# Mutating a minibinder against plastid-lipid-associated protein 11

The surface this binder covers is made of helices, strands and loops, with many aromatic side chains and some charged ones. It belongs to the putative chloroplastic plastid-lipid-associated protein 11 of Triticinae, of which the sequence shown may be one domain. All structures and outcomes here are computed, and none has been confirmed by experiment.

Target: MASGNKVKVTVVPNQIARGLETQSAPSRLADIVSCIDALAASAPDADTVSDAAKLSGTWRLLWTTEQEQLFIVRNAPTFRTAAGDVLQVIDVPGGSLNNVITFPPSGAFVVNGSIEIQPPQRVNFRFTRAMLKGGNWEVPFPPFGKGWFDTVYLDDEIRVAKDIRGDYLVVERAPYSWNG

Starting design: MLSEKEELKAALELVLIKQSWRIVNDPDVTEEEVEDFLKVLDEVEDEVFPDNPARRKLIRELRDLVEEKKRELQ

Structure prediction before any mutation:
Amino acid sequence: MASGNKVKVTVVPNQIARGLETQSAPSRLADIVSCIDALAASAPDADTVSDAAKLSGTWRLLWTTEQEQLFIVRNAPTFRTAAGDVLQVIDVPGGSLNNVITFPPSGAFVVNGSIEIQPPQRVNFRFTRAMLKGGNWEVPFPPFGKGWFDTVYLDDEIRVAKDIRGDYLVVERAPYSWNG
Amino acid sequence: MLSEKEELKAALELVLIKQSWRIVNDPDVTEEEVEDFLKVLDEVEDEVFPDNPARRKLIRELRDLVEEKKRELQ
Repeated sequence: MASGNKVKVTVVPNQIARGLETQSAPSRLADIVSCIDALAASAPDADTVSDAAKLSGTWRLLWTTEQEQLFIVRNAPTFRTAAGDVLQVIDVPGGSLNNVITFPPSGAFVVNGSIEIQPPQRVNFRFTRAMLKGGNWEVPFPPFGKGWFDTVYLDDEIRVAKDIRGDYLVVERAPYSWNG
Repeated sequence: MLSEKEELKAALELVLIKQSWRIVNDPDVTEEEVEDFLKVLDEVEDEVFPDNPARRKLIRELRDLVEEKKRELQ
């Protein structure tokens, strides 16, 4: 018995991991969404954002409903490139969030942003800079976008969020730190 | 077997599509932000793809979509 809603809460990370292996299957999508919603409902007041060290880090995308991210992942091979890791780099003490799509070996689309922590679960954000960079060149983009996401689950390895648009995000702590 | 620069050009194409979709659907975007994005489309068309008809055509289609958003803000 690991938590307050003992049985309901402890099963979600494993089901999410298995569902992400089959993300293209429509029935798996519904299972994952139901799991995340149940997790969120079971502990809506859990404070997931006040521990700055635990929230901060390089988070790597495992699963999302964001159509823009899915477009990149699904179509990169058709455009004869390879999308690499999709990252969200959070630095709570520095007040920053950087969304990154990597394009190996050296390319990245980077969107810098500022954040404001609003306990128990909310991070407000505003994007402040954006560029596609790699090698000796860079294409700047205007930064646009603001909103919030609620971190409905957080442990040392997994973070699950729902955002203002109703999209879901499941990320793992990356086995590396992105520093570019 | 693309070079790194050619792979980055392909990545740029993907990112242009993604960001065009985002800006058209952003309820809070300003006319200035849309204008700045249109400038990026123009610069990429002229500087990155000057001799690539297919990619120039794609960028013009994205430009038309983003111009429609700009008109809605006016």

The 74-residue binder meets the target mainly through its first helix, with help from a loop and its second helix. Each candidate is built on, and compared with, the baseline: the best design so far.

## L12A and I17E

How would L12A and I17E together change the interaction with the target?

Result: They are predicted to weaken it greatly, so the baseline stays.

In the binder's first helix, Leu12 rests against target Leu132, Val139 and Phe141, and Ile17 against target Phe71 and Phe79. The candidate has no reliable modelled position on the target. Alanine removes nonpolar bulk and glutamate brings charge to aromatic rings, so either could be responsible.

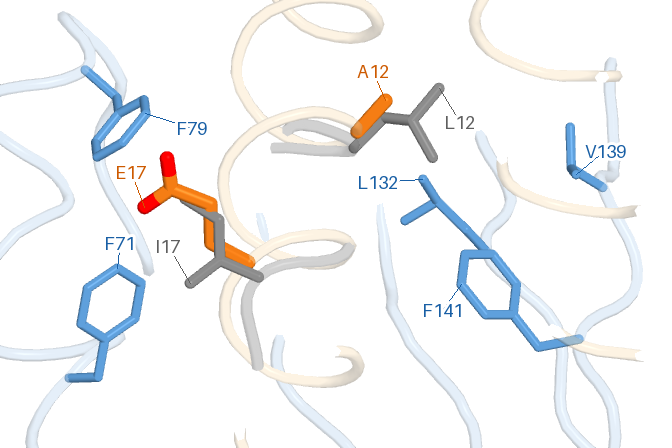
L12A and I17E with target Phe71, Phe79, Leu132, Val139 and Phe141; in close-ups, old side chains are gray, new ones orange and target residues blue. Dashes in these pictures mark polar contacts in a single prediction; only those that persist from model to model count as bonds in the text.

## V29R

If the binder carried V29R, would its binding get stronger?

Result: No, it is predicted to become much weaker, and we drop the mutation.

Valine and arginine both touch target Phe144 from the binder's connecting loop. Binder Asp28 loses target Lys146, though new contacts form elsewhere. Arginine may be unwelcome near that lysine, but the contacts do not explain so large a loss.

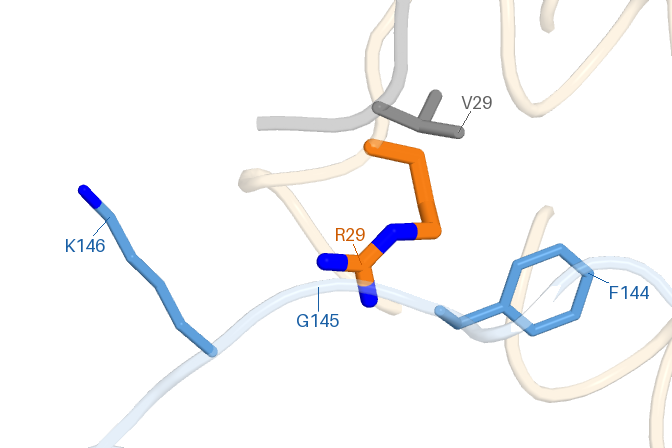
V29R with target Phe144, Gly145 and Lys146.

## A11Q and W21M

Does the variant with A11Q and W21M gain or lose affinity?

Result: It gains predicted affinity and becomes the baseline.

Both positions lie in the first helix. Binder Ala11 touches only target Phe103, whereas glutamine also reaches Leu132 and hydrogen-bonds to Thr81. Binder Trp21 lies against target Glu68, and the more flexible methionine adds Gln67 and Phe71. Both may fit the surface more fully, but we cannot divide the credit.

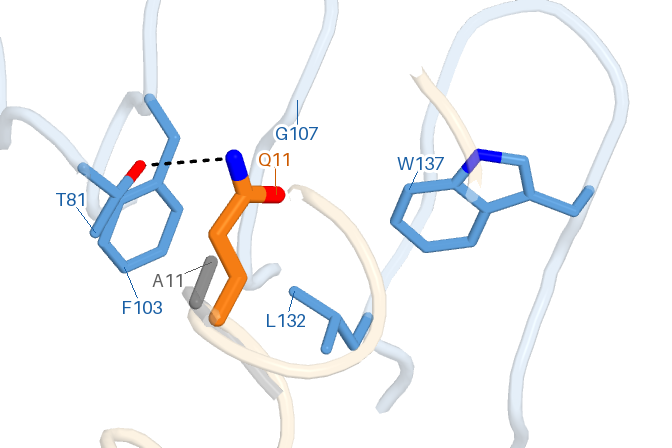
A11Q with target Thr81, Phe103, Leu132 and Trp137.

## L14R

Does L14R show enhanced affinity over the baseline?

Result: No, predicted affinity is sharply diminished, so leucine stays.

Binder Leu14, midway along the first helix, nestles among target Phe71, Ile72, Asn75, Ala76 and Phe79. With arginine, no dependable bound arrangement emerges. This largely nonpolar pocket probably cannot accommodate a long, charged side chain.

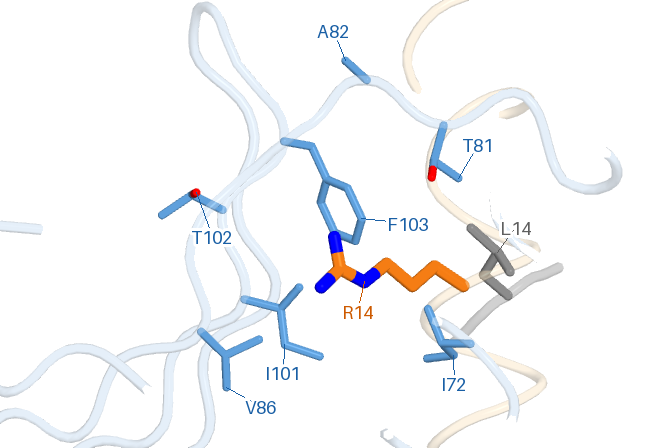
L14R with target Ile72, Thr81, Ile101 and Phe103.

## K18F

What is your best estimate: does K18F strengthen, weaken or preserve binding?

Result: It strengthens binding, by the computed estimate, and joins the baseline.

One helical turn further on, binder Lys18 lies against target Glu68, Ile72 and Ile101. Phenylalanine keeps these neighbours and adds Gln69 and Phe109. Despite the nearby glutamate, the site seems to suit a nonpolar ring of this size better than a positive charge. The gain comes even though binder Gln11 loses its hydrogen bond to target Thr81.

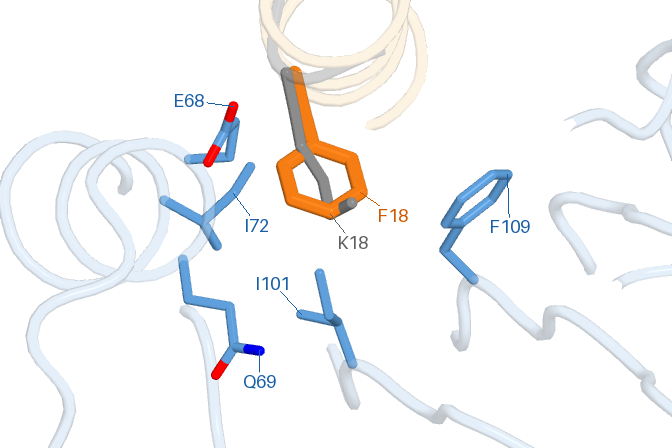
K18F with target Glu68, Gln69, Ile72, Ile101 and Phe109.

## L2I and Q11N

True or false: would L2I with Q11N cost the binder some of its binding?

Result: False; predicted binding is retained at about the same level, and the baseline stands.

Near the binder's N-terminus, isoleucine only grazes target Arg80, which Leu2 lies against. Binder Asn11 keeps glutamine's contacts with target Phe103 and Leu132 and restores the hydrogen bond to Thr81. The changes may both be minor, or they may cancel.

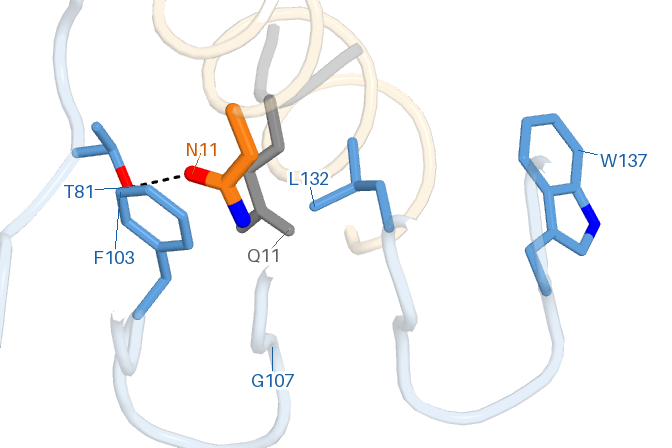
Q11N with target Thr81, Phe103, Leu132 and Trp137.

## L2M

How would L2M alone change the interaction?

Result: It likely wouldn't change it, according to the prediction, so we keep leucine.

Methionine rests on target Arg80 just as binder Leu2 does. This loop position appears to accept either nonpolar chain.

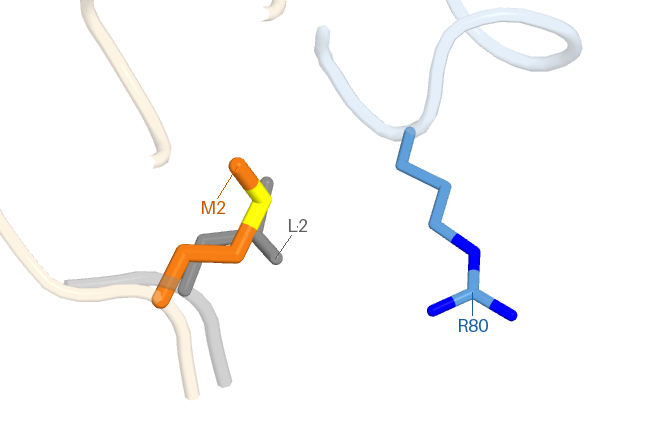
L2M with target Arg80.

## F18W

If the binder carried F18W, would its binding get stronger?

Result: No, it is expected to weaken greatly, and phenylalanine remains.

Tryptophan keeps target Glu68, Ile72, Ile101 and Phe109 but loses Gln69. Nearby, binder Gln19 loses target Phe144, and binder Met21 loses target Gln67. The larger ring may push the helix out of place. Being aromatic is apparently not enough here; size and shape matter too.

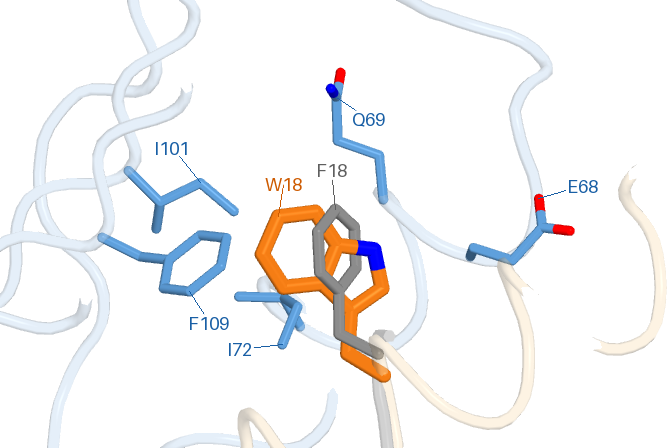
F18W with target Glu68, Gln69, Ile72, Ile101 and Phe109.

## D36N

Does the D36N variant gain or lose affinity?

Result: Neither; computed affinity is essentially unchanged, as is the baseline.

In the binder's second helix, aspartate and asparagine both sit against target Pro142. The swap preserves shape while removing charge, which suggests that the charge matters little beside this proline.

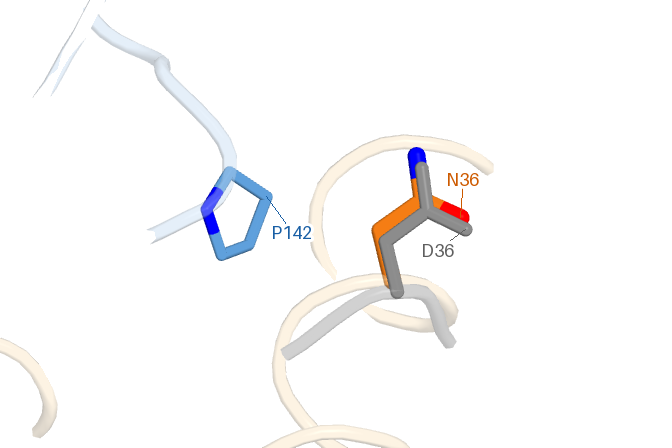
D36N with target Pro142.

## Q11A and L12F

Does the variant with Q11A and L12F show enhanced affinity over the baseline?

Result: No, predicted affinity is diminished, and neither mutation is kept.

Binder Ala11 retains target Phe103 but gives up Leu132. Binder Phe12 touches target Leu132 and Phe141, as leucine does, so its extra bulk finds no new partner. Binder Val15 and Gln19 also lose some packing. A gap at 11, crowding at 12, or both could account for the decline.

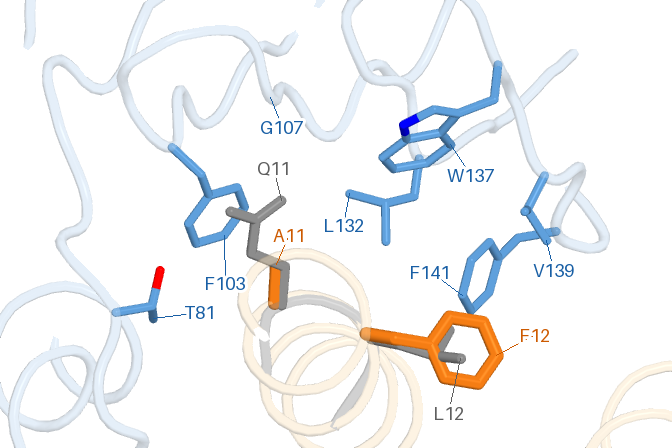
Q11A and L12F with target Phe103, Leu132, Val139 and Phe141.

## D26S

What is your best estimate: does D26S strengthen, weaken or preserve binding?

Result: It roughly preserves binding, by the computed estimate, so the baseline holds.

Binder Asp26, in the connecting loop, just brushes target Phe144 and Gly145, while serine makes no lasting contact. Binder Pro27 gains target Arg165, and binder Asp28 hydrogen-bonds to the backbone of target Lys146. Position 26 itself seems peripheral.

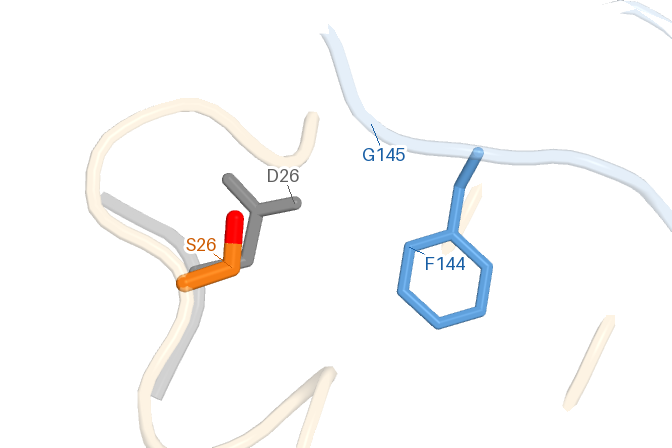
D26S with target Phe144 and Gly145.

## Q11F and Q19V

True or false: would Q11F with Q19V cost the binder some of its binding?

Result: True, much of the predicted binding is lost, and both glutamines stay.

Binder Phe11 adds target Thr81, Gly107 and Trp137 to Phe103 and Leu132. Binder Val19 keeps glutamine's partners, target Phe109, Phe141 and Phe144. More contacts, then, need not mean a better fit. The ring may crowd its site, or the short, branched valine may suit the helix poorly; the contacts do not settle which.

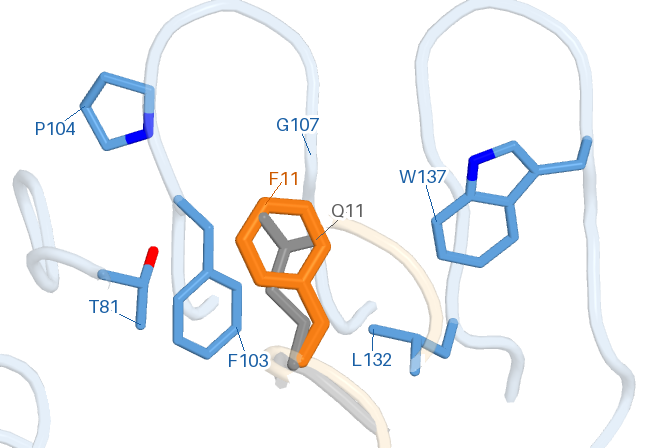
Q11F with target Thr81, Phe103, Gly107, Leu132 and Trp137.

## L8M and V40F

How would L8M and V40F together change the interaction?

Result: They are predicted to strengthen it, and both enter the baseline.

In the binder's first helix, Met8 keeps leucine's contact with target Trp137 and extends to Val139. In the second, Phe40 keeps valine's contacts with target Phe141 and Pro142 and also reaches Val139. Covering this nonpolar stretch from both helices plausibly helps, though neither mutation is tested alone. Binder Gln11 also regains its hydrogen bond to target Thr81.

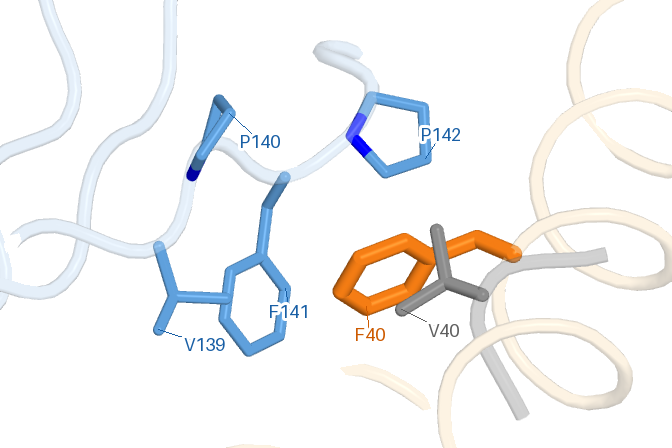
V40F with target Val139, Pro140, Phe141 and Pro142.

## Q11L and D36A

If the binder carried Q11L and D36A, would its binding get stronger?

Result: No, modelled binding stays about the same, so we keep the baseline.

Binder Leu11 cannot hydrogen-bond to target Thr81, but it still touches Thr81, Phe103 and Leu132 and adds Trp137. At binder position 36, both aspartate and alanine only skim target Pro142. The hydrogen bond appears dispensable when a similarly sized chain fills the space.

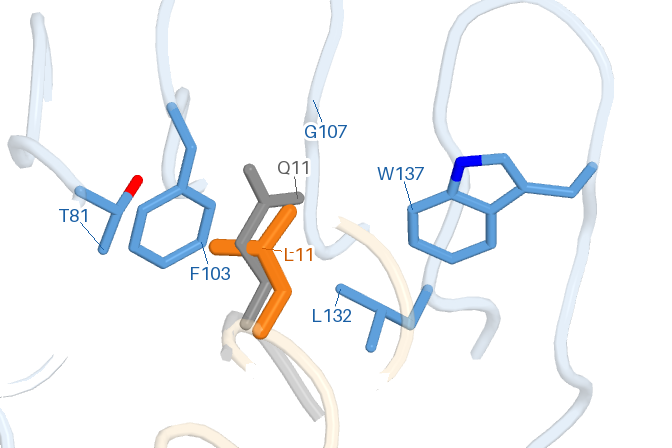
Q11L with target Thr81, Phe103, Leu132 and Trp137.

## N25Y

Does the N25Y variant gain or lose affinity?

Result: Neither; predicted affinity is comparable, and asparagine stays.

At the end of the first helix, binder Asn25 hydrogen-bonds to target Glu68. Tyrosine gives up that bond and leans on target Arg165 instead, perhaps an even trade.

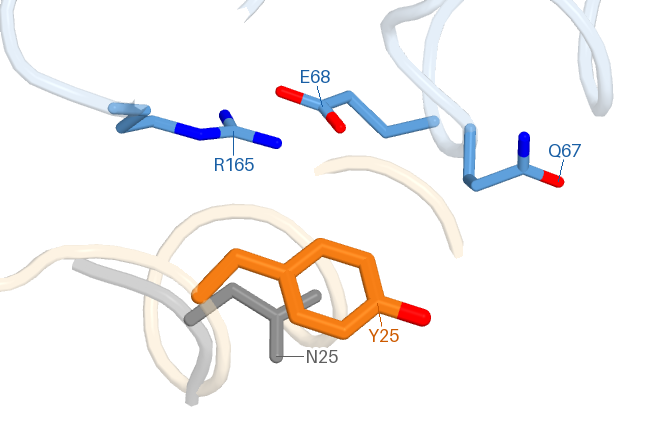
N25Y with target Gln67, Glu68 and Arg165.

## The resulting design

The best design carries L8M, A11Q, K18F, W21M and V40F. Its interface is confidently modelled, and it is predicted to bind far better than the starting design.

Final design: MLSEKEEMKAQLELVLIFQSMRIVNDPDVTEEEVEDFLKFLDEVEDEVFPDNPARRKLIRELRDLVEEKKRELQ

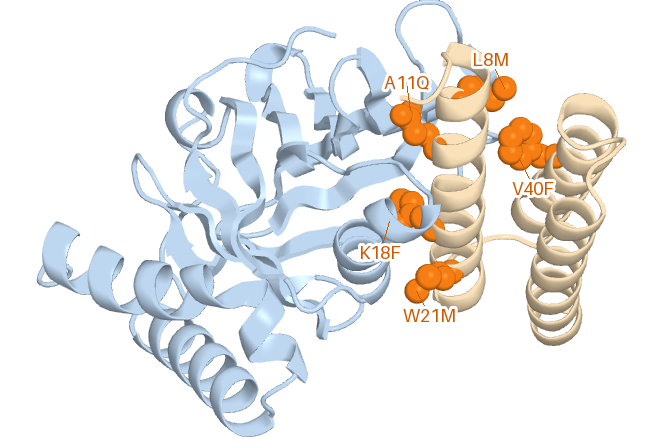
The final complex, with the target pale blue, the binder pale orange and side chains that differ from the start as orange spheres.

## What does this target want from a binder?

The predictions favor a largely nonpolar face on the binder's first helix. Leu14 and Ile17 meet the target's helical patch around Phe71 and Phe79, while Leu12, Val15 and Leu16 cover target Phe141. At binder position 18, beside target Ile101 and Phe109, phenylalanine is preferred to lysine or tryptophan. Position 11 appears to suit a medium-sized chain, polar or not, that reaches target Phe103 and Leu132.

The predictions also favor binder Met21 in combination with Gln11, and Met8 with Phe40 around target Val139. Binder positions 2, 25, 26 and 36 tolerate the substitutions tried.

They argue against arginine at binder positions 14 and 29, tryptophan at 18, and the pairs L12A with I17E, Q11A with L12F, and Q11F with Q19V. Overall, they favor side chains sized to fill the target's nonpolar sites without crowding them or burying a charge.